# Side-chain replacements in a minibinder against molybdopterin synthase

The target was the molybdopterin synthase catalytic subunit from Pseudomonadota.

Target sequence: MKEFNITPNIVSLQSISAMVENNGIGARSVFEGIVRNTNDGHEVKKLEYECYESLAIKEGDQILDEAIEKFDLIDAFCVHRVGTLEIGETAVIVVTTSGHRDQSFKGCRYIIDEVKVRVPIWKKEHYADGETEWLKGAG

Starting minibinder: SLEDRILEAYDLVKEAADKKEAQGYIKLVKKLAKEFFEDIAKNGKSMSIEKKREKIGKMKEVLEKLEQ

The two are predicted to dock like this:
């Protein structure tokens, strides 16, 4: 089972609706990317995520297909939130299942690493001191 | 190239005389970035994973800095 999704809604493991029982599953790995109160030395108040959705889905689906083939996964799911997120909210969830733990670990890592570099989702940070990255680049 | 046009428009955002002019260039950058991503979606099947990382990654960096 495979699903890559983009949503403005709060995400949780329940957001992955296709998680069904399968007696062949011996391992499940979950990665959650959570909004922190600091980034690159700055205190962050909140994050905003934007994306180009049609390419994001296309690249995301391809990444899941690659992970399934490379690591013999049973299930591969990824959901990424867009819009404005508060500190402590989940931005992305990756779930992999497999017969054995090594496959699920490697598949989960592959998916998040590739999503970060191949999927056109980008973040904008709102800093506590009111400064923006633009002010640092001016000049 | 489309990438070069995007970077030129981005530089114009930084050099804009006022908010209205900057917003005009920001709209142009976003429009060209949409075309950039559409081109990858249509023609990127023959593009290597490494090339996609480079092109998508660079454009994401531009967009992350655009309105900060």
């Amino acid at each position: 089972m495979k699903e890559f999704n983009i949503t403005p809604n709060i995400v949780s493991l329940q957001s992955i609706s296709a998680m069904v029982e399968n007696n062949g599953i011996g391992a499940r790995s979950v990665f959650e990317g959570i909004v922190r109160n600091t980034n690159d030395g700055h205190e962050v108040k909140k994050l905003e995520y934007e994306c180009y959705e049609s390419l994001a889905i296309k690249e995301g689906d391809q990444i899941l297909d690659e992970a399934i083939e490379k690591f013999d996964l049973i299930d591969a799911f990824c959901v990424h939130r867009v819009g404005t997120l508060e500190i402590g909210e989940t931005a992305v969830i990756v779930v992999t299942t497999s017969g054995h733990r090594d496959q699920s670990f490697k598949g989960c890592r592959y998916i998040i690493d590739e999503v970060k570099v191949r999927v056109p989702i980008w973040k904008k940070e709102h800093y506590a001191d009111g400064e923006t990255e633009w002010l640092k680049g001016a000049g | 190239s489309l990438e070069d046009r995007i970077l030129e428009a981005y530089d114009l955002v930084k050099e804009a005389a006022d908010k209205k002019e900057a917003q005009g260039y920001i709209k142009l950058v976003k429009k060209l970035a949409k075309e950039f991503f559409e081109d990858i979606a249509k023609n990127g099947k023959s593009m290597s994973i490494e090339k996609k990382r480079e092109k998508i990654g660079k454009m994401k960096e531009v967009l992350e800095k655009l309105e900060q």

All structures and binding effects here are model predictions, and experiments might show something different.

## p.Lys27Ala/p.Glu67Asp

The design p.Lys27Ala/p.Glu67Asp scored above the starting binder and became the working design. Binder Glu67 had formed a salt bridge with target Lys124 but lay close to the target's Glu50. The shorter aspartate kept the bridge, packed against Lys124 and no longer approached Glu50, which may have relieved repulsion. Binder position 27 made no lasting contact in either form, though its contribution was not isolated.

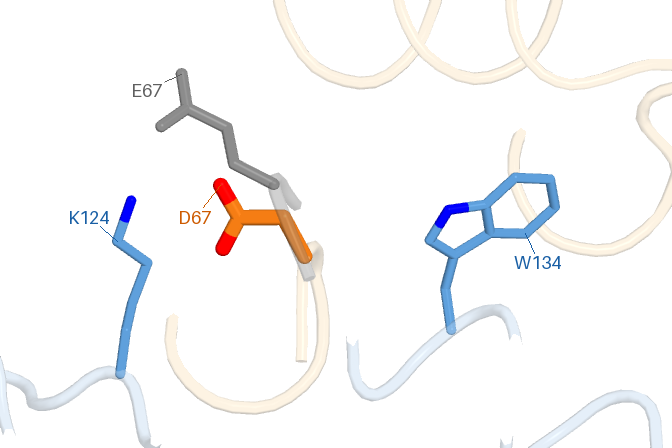
Binder p.Glu67Asp with target Lys124 and Trp134, showing the old side chain in gray, the new one in orange and target residues in blue. In every panel, a dashed line is a polar contact in that particular model; only those that persist from model to model count as bonds in the text.

## p.Asp18Ser/p.Leu63Phe

Predicted affinity decreased sharply with p.Asp18Ser/p.Leu63Phe. Leu63, in the binder's third helix, had rested against target Trp122, while loop residue Asp18 had no stable partner. The variant could not be placed reliably on the target, so crowding by the larger phenylalanine remained only a possibility.

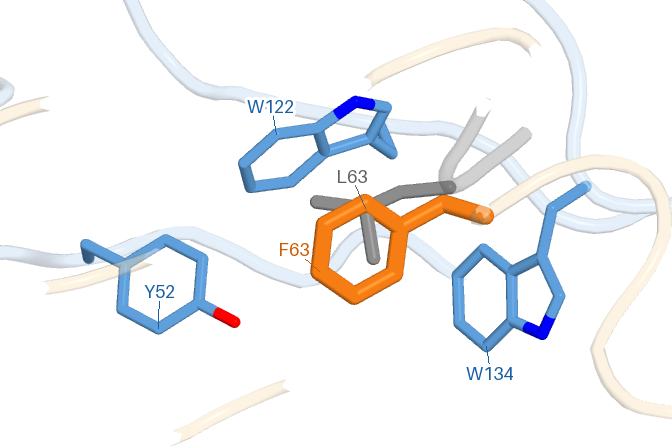
Binder p.Leu63Phe with target Tyr52, Trp122 and Trp134.

## p.Lys19Trp/p.Leu63Ile

The pair p.Lys19Trp/p.Leu63Ile was predicted to be strongly deleterious. Binder Lys19 had lain against target Trp134, and Leu63 against target Trp122. No dependable complex emerged. Isoleucine preserves leucine's size but branches nearer the backbone, so either that altered shape or the bulky new tryptophan could have spoiled the fit.

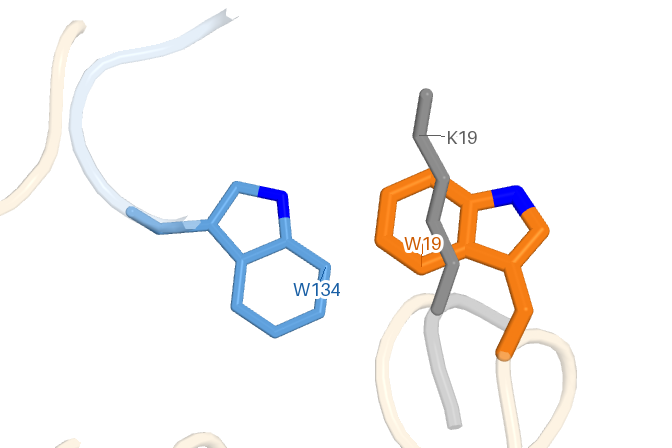
Binder p.Lys19Trp beside target Trp134, overlaid on the earlier pose.

## p.Ile56Leu/p.Leu63Val

With p.Ile56Leu/p.Leu63Val, the binder scored far below the working design. Its Ile56 had contacted target Glu59, Arg118 and Pro120, two helical turns from where Leu63 met target Trp122. Both replacements were hydrophobic, yet the binding mode became uncertain, suggesting that shape mattered at one or both sites.

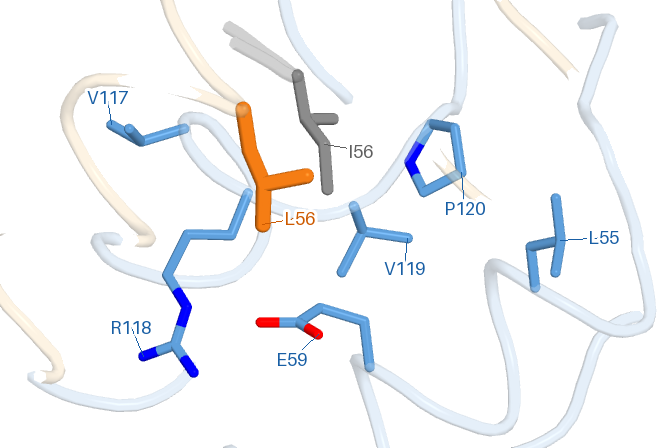
Binder p.Ile56Leu among target Leu55, Glu59, Arg118 and Pro120.

## p.Ala41Glu

The single replacement p.Ala41Glu increased predicted affinity and was carried forward. In the binder's second helix, Ala41 had touched target Leu55 and made a backbone hydrogen bond to target Lys58. Glutamate reached further across the target, hydrogen bonding to Tyr52 and Ser54, packing against Ser54, Leu55 and Lys58, and forming a salt bridge with Lys58. Two hydroxyls and a positive charge apparently made a good home for a carboxylate.

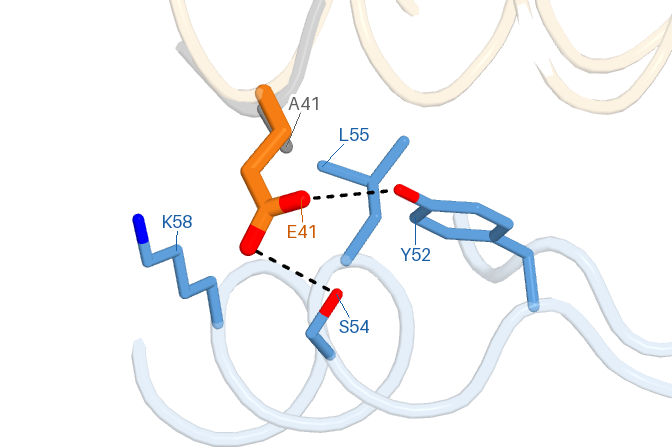
Binder p.Ala41Glu with target Tyr52, Ser54, Leu55 and Lys58.

## p.Asp18Ala/p.Lys34Arg/p.Glu38Arg

The design p.Asp18Ala/p.Lys34Arg/p.Glu38Arg was far inferior by the score. Binder Lys34 had leaned on target Tyr52, while Glu38 and Asp18 only grazed target Tyr52 and Trp134, respectively. These modest contacts did not explain the loss of a defined pose. Two arginines a turn apart, or the overall shift toward positive charge, may have contributed.

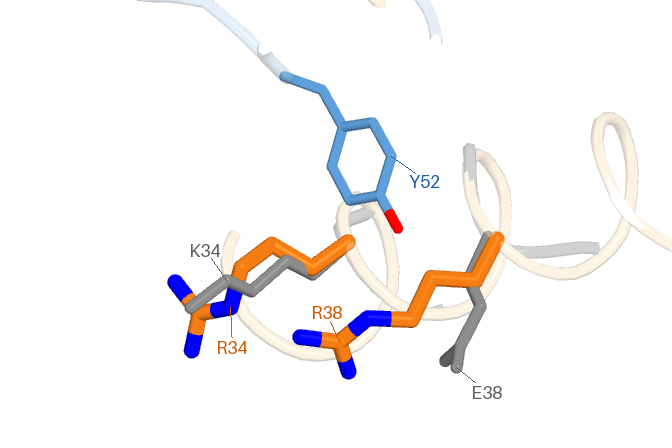
Binder p.Lys34Arg/p.Glu38Arg near target Tyr52, overlaid on the earlier pose.

## p.Ile49Tyr/p.Glu64Arg

Combining p.Ile49Tyr/p.Glu64Arg greatly decreased predicted affinity. Binder Ile49 had packed against target Arg118. Further along the same helix, Glu64 had contacted target Trp122 and Lys123 and hydrogen bonded to the latter's backbone. Arginine cannot substitute for a carboxylate as an acceptor, but without a trustworthy pose the tyrosine was equally suspect.

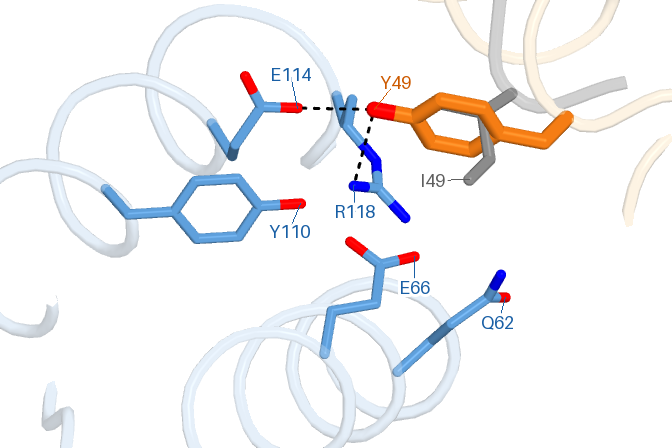
Binder p.Ile49Tyr with target Gln62, Glu66, Tyr110, Glu114 and Arg118.

## p.Ala22Lys

On its own, p.Ala22Lys was predicted to be neutral, and it was not adopted. Binder Ala22 had touched target Trp134, whereas lysine found no lasting partner. That small contact therefore seemed dispensable.

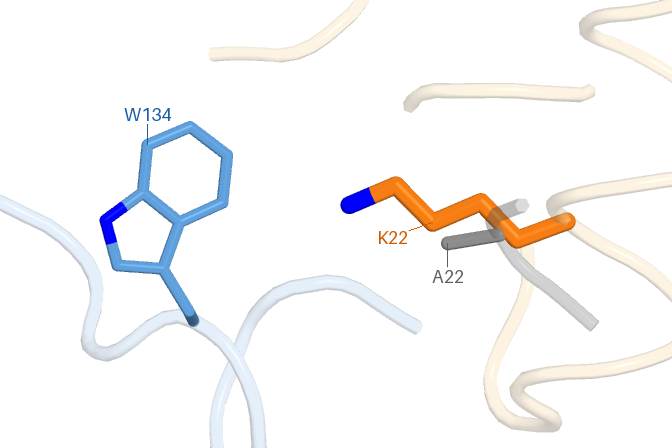
Binder p.Ala22Lys beside target Trp134.

## p.Phe37Leu/p.Leu63Met

The replacements p.Phe37Leu/p.Leu63Met scored far below the working design. From the second helix, binder Phe37 had spanned target Tyr52, Leu55, Pro120 and Trp122, sharing the tryptophan with binder Leu63. The variant had no well-defined placement. Trading a broad ring for leucine, and leucine for flexible methionine, plausibly loosened this hydrophobic cluster.

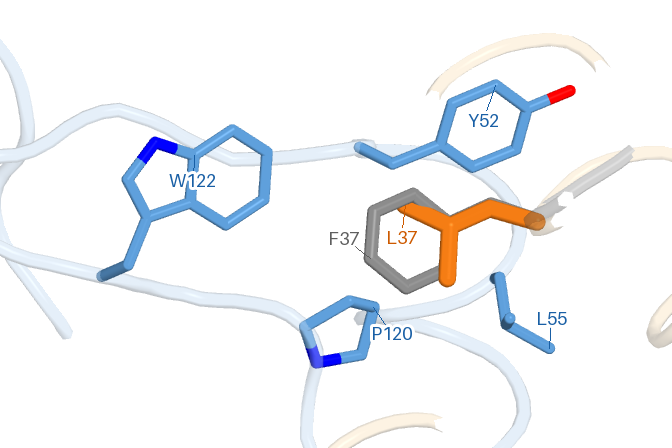
Binder p.Phe37Leu with target Tyr52, Leu55, Pro120 and Trp122, overlaid on the earlier pose.

## p.Lys19Ser/p.Lys34Val

Predicted affinity was essentially unchanged by p.Lys19Ser/p.Lys34Val, so the working design stood. Binder Ser19 gave up the lysine's contact with target Trp134, and Val34 only brushed target Tyr52, where lysine had packed. Neither long side chain appeared essential.

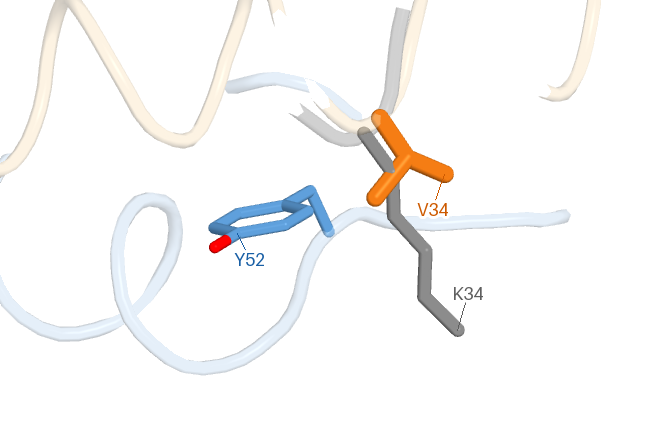
Binder p.Lys34Val beside target Tyr52.

## p.Val13Met/p.Lys52Ser

A strongly deleterious effect was predicted for p.Val13Met/p.Lys52Ser. Binder Lys52 had packed against target Glu59 and formed a salt bridge that a short, neutral serine could not reproduce. This may explain why no reliable complex was found, although replacing Val13, a residue of the binder's first helix with no stable target contact, could have disturbed the fold.

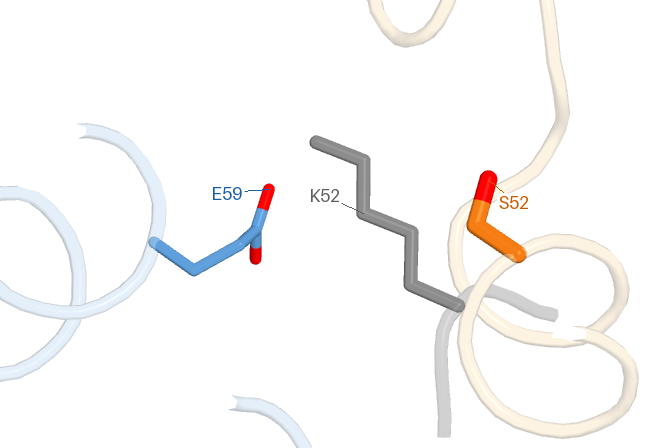
Binder p.Lys52Ser near target Glu59, overlaid on the earlier pose.

## p.Lys45Asp/p.Leu66Val

The pair p.Lys45Asp/p.Leu66Val was superior by the score, and both replacements entered the working design. Lys45, in a binder loop, had no regular partner, but aspartate there formed a salt bridge with target Lys58. Binder position 66 made no persistent contact before or after. The charge reversal offered the more visible explanation, though it was never tested alone.

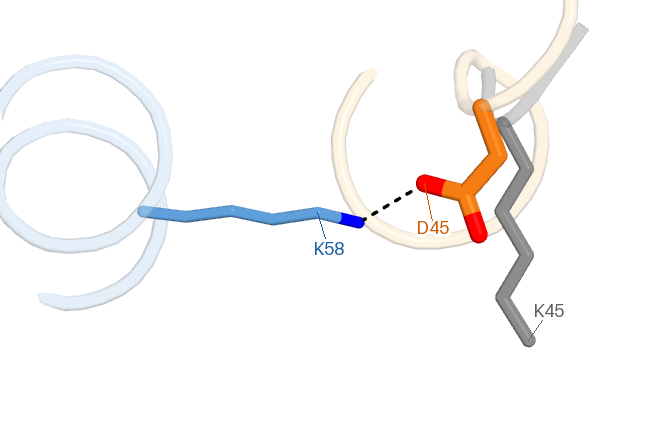
Binder p.Lys45Asp with target Lys58.

## p.Phe37Ser/p.Glu41Asp

Predicted affinity decreased steeply for p.Phe37Ser/p.Glu41Asp. Serine removed the binder ring that had covered the target's hydrophobic patch, and aspartate shortened the side chain that had reached target Tyr52 and Ser54. Either loss could have accounted for the unresolved binding mode.

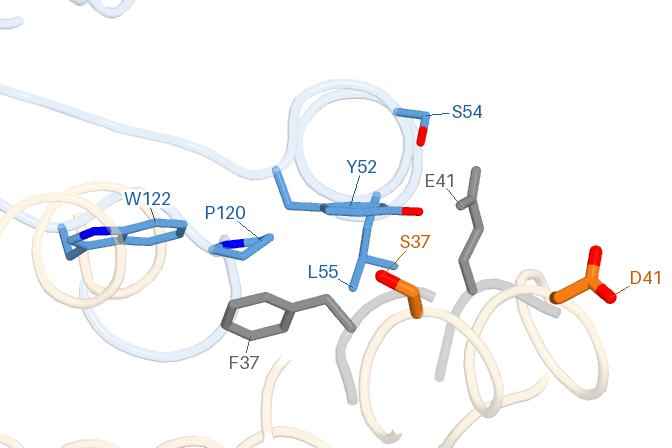
Binder p.Phe37Ser/p.Glu41Asp with target Tyr52, Ser54, Leu55, Pro120 and Trp122, overlaid on the earlier pose.

## p.Ile56Leu/p.Gln68Tyr

The design p.Ile56Leu/p.Gln68Tyr scored far below the working design. Binder Leu56 kept target Arg118 but touched Glu59 in place of Pro120, while the terminal Tyr68 merely skimmed target Glu125, Tyr127 and Glu133. Packing was also lost between binder Ile49 and target Arg118, and between binder Glu64 and target Lys123. Both designs containing Leu56 had now fared badly, hinting that isoleucine's branching helped seat the helix.

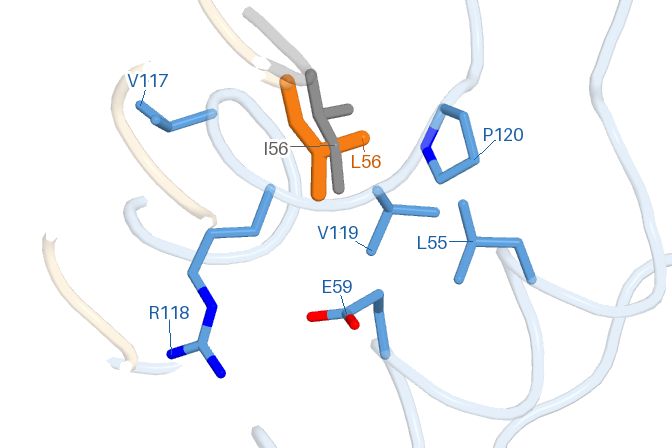
Binder p.Ile56Leu with target Glu59, Val117, Arg118 and Pro120.

## p.Ile49Lys/p.Lys52Arg/p.Glu64Phe

Together, p.Ile49Lys/p.Lys52Arg/p.Glu64Phe were predicted to be highly deleterious. Binder Lys49 gained a salt bridge to target Glu66. Arg52 kept the bridge to target Glu59 and hydrogen bonded to target Gln62, but brought its positive charge near target Arg118. Binder Phe64 lost the packing against target Trp122 and the hydrogen bond to the Lys123 backbone, and the bridge from binder Asp67 to target Lys124 disappeared. Repulsion and lost contacts probably outweighed the gains.

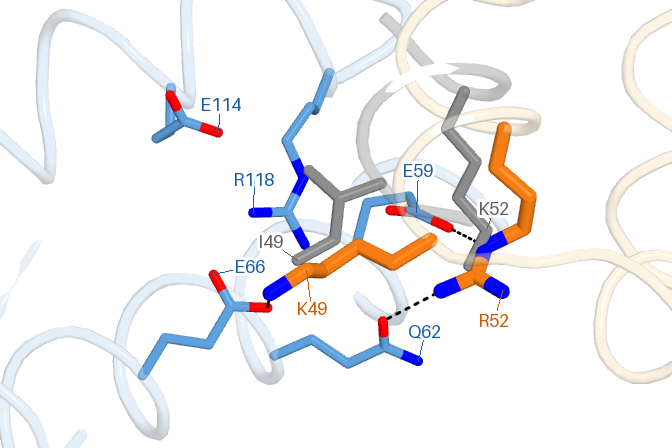
Binder p.Ile49Lys/p.Lys52Arg with target Glu59, Gln62, Glu66, Glu114 and Arg118.

## p.Arg53His/p.Ile56Pro

By the score, p.Arg53His/p.Ile56Pro was greatly inferior. Binder Arg53 had paired with target Glu114 and lain along Val117 and Arg118, while binder Ile56 covered target Arg118 and Pro120. No convincing pose remained. Histidine is shorter and mostly uncharged, and proline interrupts helical hydrogen bonding, so both the salt bridge and the helix were probably at risk.

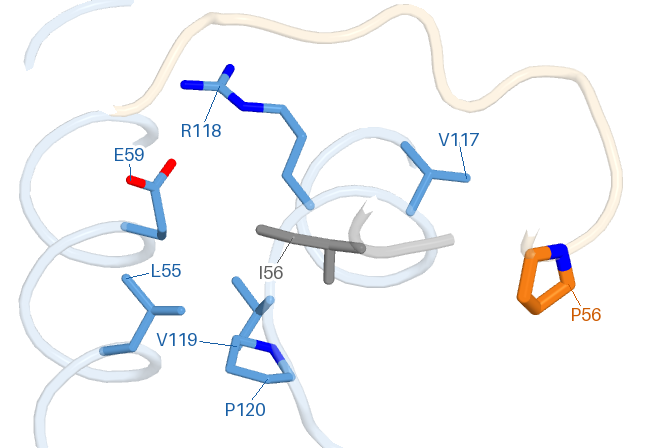
Binder p.Ile56Pro near target Val117, Arg118 and Pro120, overlaid on the earlier pose.

## p.Glu41Leu/p.Lys60Ile/p.Gln68Arg

A large decrease in predicted affinity followed p.Glu41Leu/p.Lys60Ile/p.Gln68Arg. Binder Lys60 had donated hydrogen bonds to the target backbone at Lys116, Val119 and Ile121. Isoleucine could not supply these, nor could leucine reproduce the side-chain hydrogen bonds of binder Glu41. Those losses seemed likelier causes of the indeterminate pose than replacing Gln68, which had only grazed target Glu125.

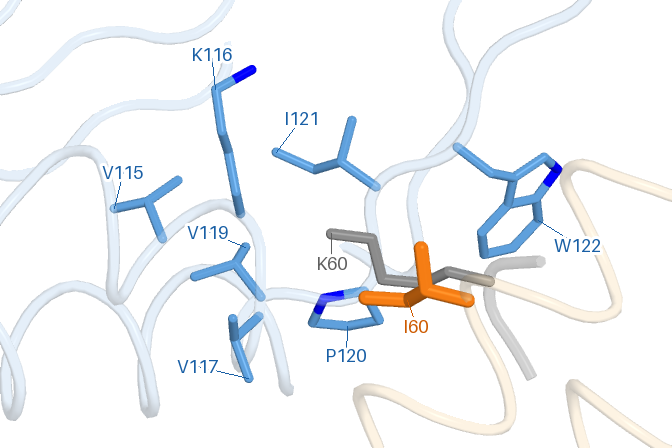
Binder p.Lys60Ile with target Val115, Lys116, Val119, Pro120 and Ile121.

## p.Phe37Ile/p.Ile49Arg/p.Ile56Met

The combination p.Phe37Ile/p.Ile49Arg/p.Ile56Met scored far below the working design. It reshaped two binder side chains that had met target Pro120 and put a positive charge where Ile49 had touched target Arg118. Poorer packing and repulsion were both plausible, but the complex was too uncertain to distinguish them.

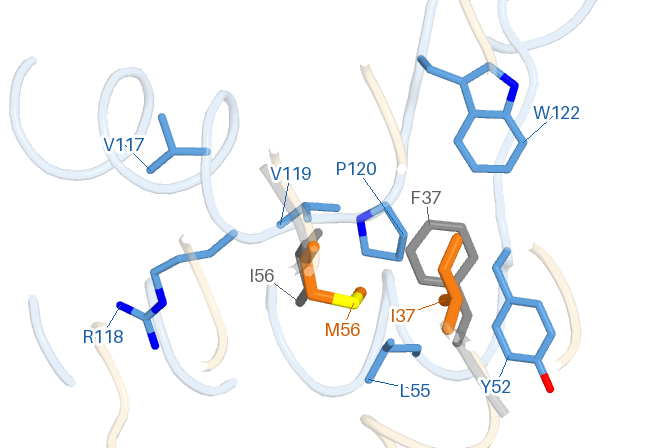
Binder p.Phe37Ile/p.Ile56Met with target Tyr52, Leu55, Arg118, Pro120 and Trp122, overlaid on the earlier pose.

## p.Ile6Val/p.Ala22Lys/p.Lys51Glu

The design p.Ile6Val/p.Ala22Lys/p.Lys51Glu was predicted to be beneficial and was kept. None of these positions held a stable target contact before or after. Elsewhere, binder Ile49 gained packing against target Glu66, and binder Gly57 formed a main-chain hydrogen bond with the backbone of target Val117. The helices may have settled differently, but the contacts did not reveal which replacement was responsible, and Lys22 alone had been neutral earlier.

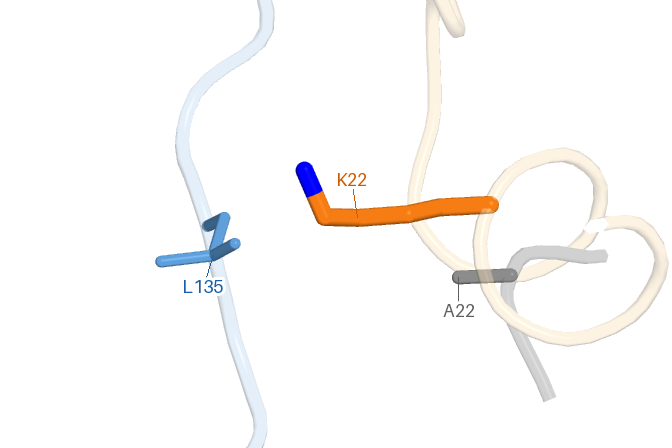
Binder p.Ala22Lys with target Leu135.

## The resulting binder

This last design was the best overall and scored far above the start, with a confidently predicted interface. It carried p.Ile6Val/p.Ala22Lys/p.Lys27Ala/p.Ala41Glu/p.Lys45Asp/p.Lys51Glu/p.Leu66Val/p.Glu67Asp.

Final sequence: SLEDRVLEAYDLVKEAADKKEKQGYIALVKKLAKEFFEDIEKNGDSMSIEEKREKIGKMKEVLEKVDQ

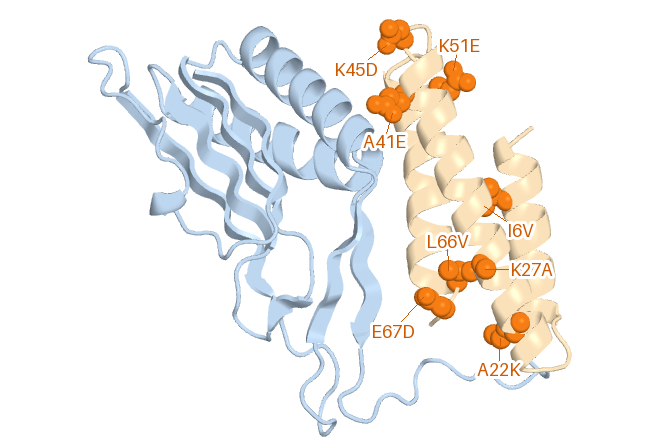
The final complex, with the target in pale blue, the binder in pale orange and side chains that differ from the start as orange spheres.

## What the predictions favored

The predictions favored a closely fitted hydrophobic center on the binder's second and third helices: aromatic Phe37 over target Tyr52, Leu55, Pro120 and Trp122, branched Ile56 against target Arg118 and Pro120, Leu63 on target Trp122, and Ile49 beside target Arg118.

Around it, they favored complementary polar groups. Binder Lys60 bonded to the target backbone, while Lys52 and Arg53 paired with target Glu59 and Glu114. Acidic binder residues suited the other margins: Glu41 at target Tyr52 and Ser54, Asp45 at target Lys58, Glu64 at target Lys123, and Asp67 at target Lys124. Of the favorable replacements, only Glu41 was isolated.

Binder positions 19, 22 and 34 tolerated some change. The warnings all came from combined replacements, so they were less certain for any single residue, but the predictions argued against reshaping the hydrophobic center even conservatively, removing salt bridges or backbone hydrogen bonds, adding positive charge near target Arg118, and placing proline in the third helix.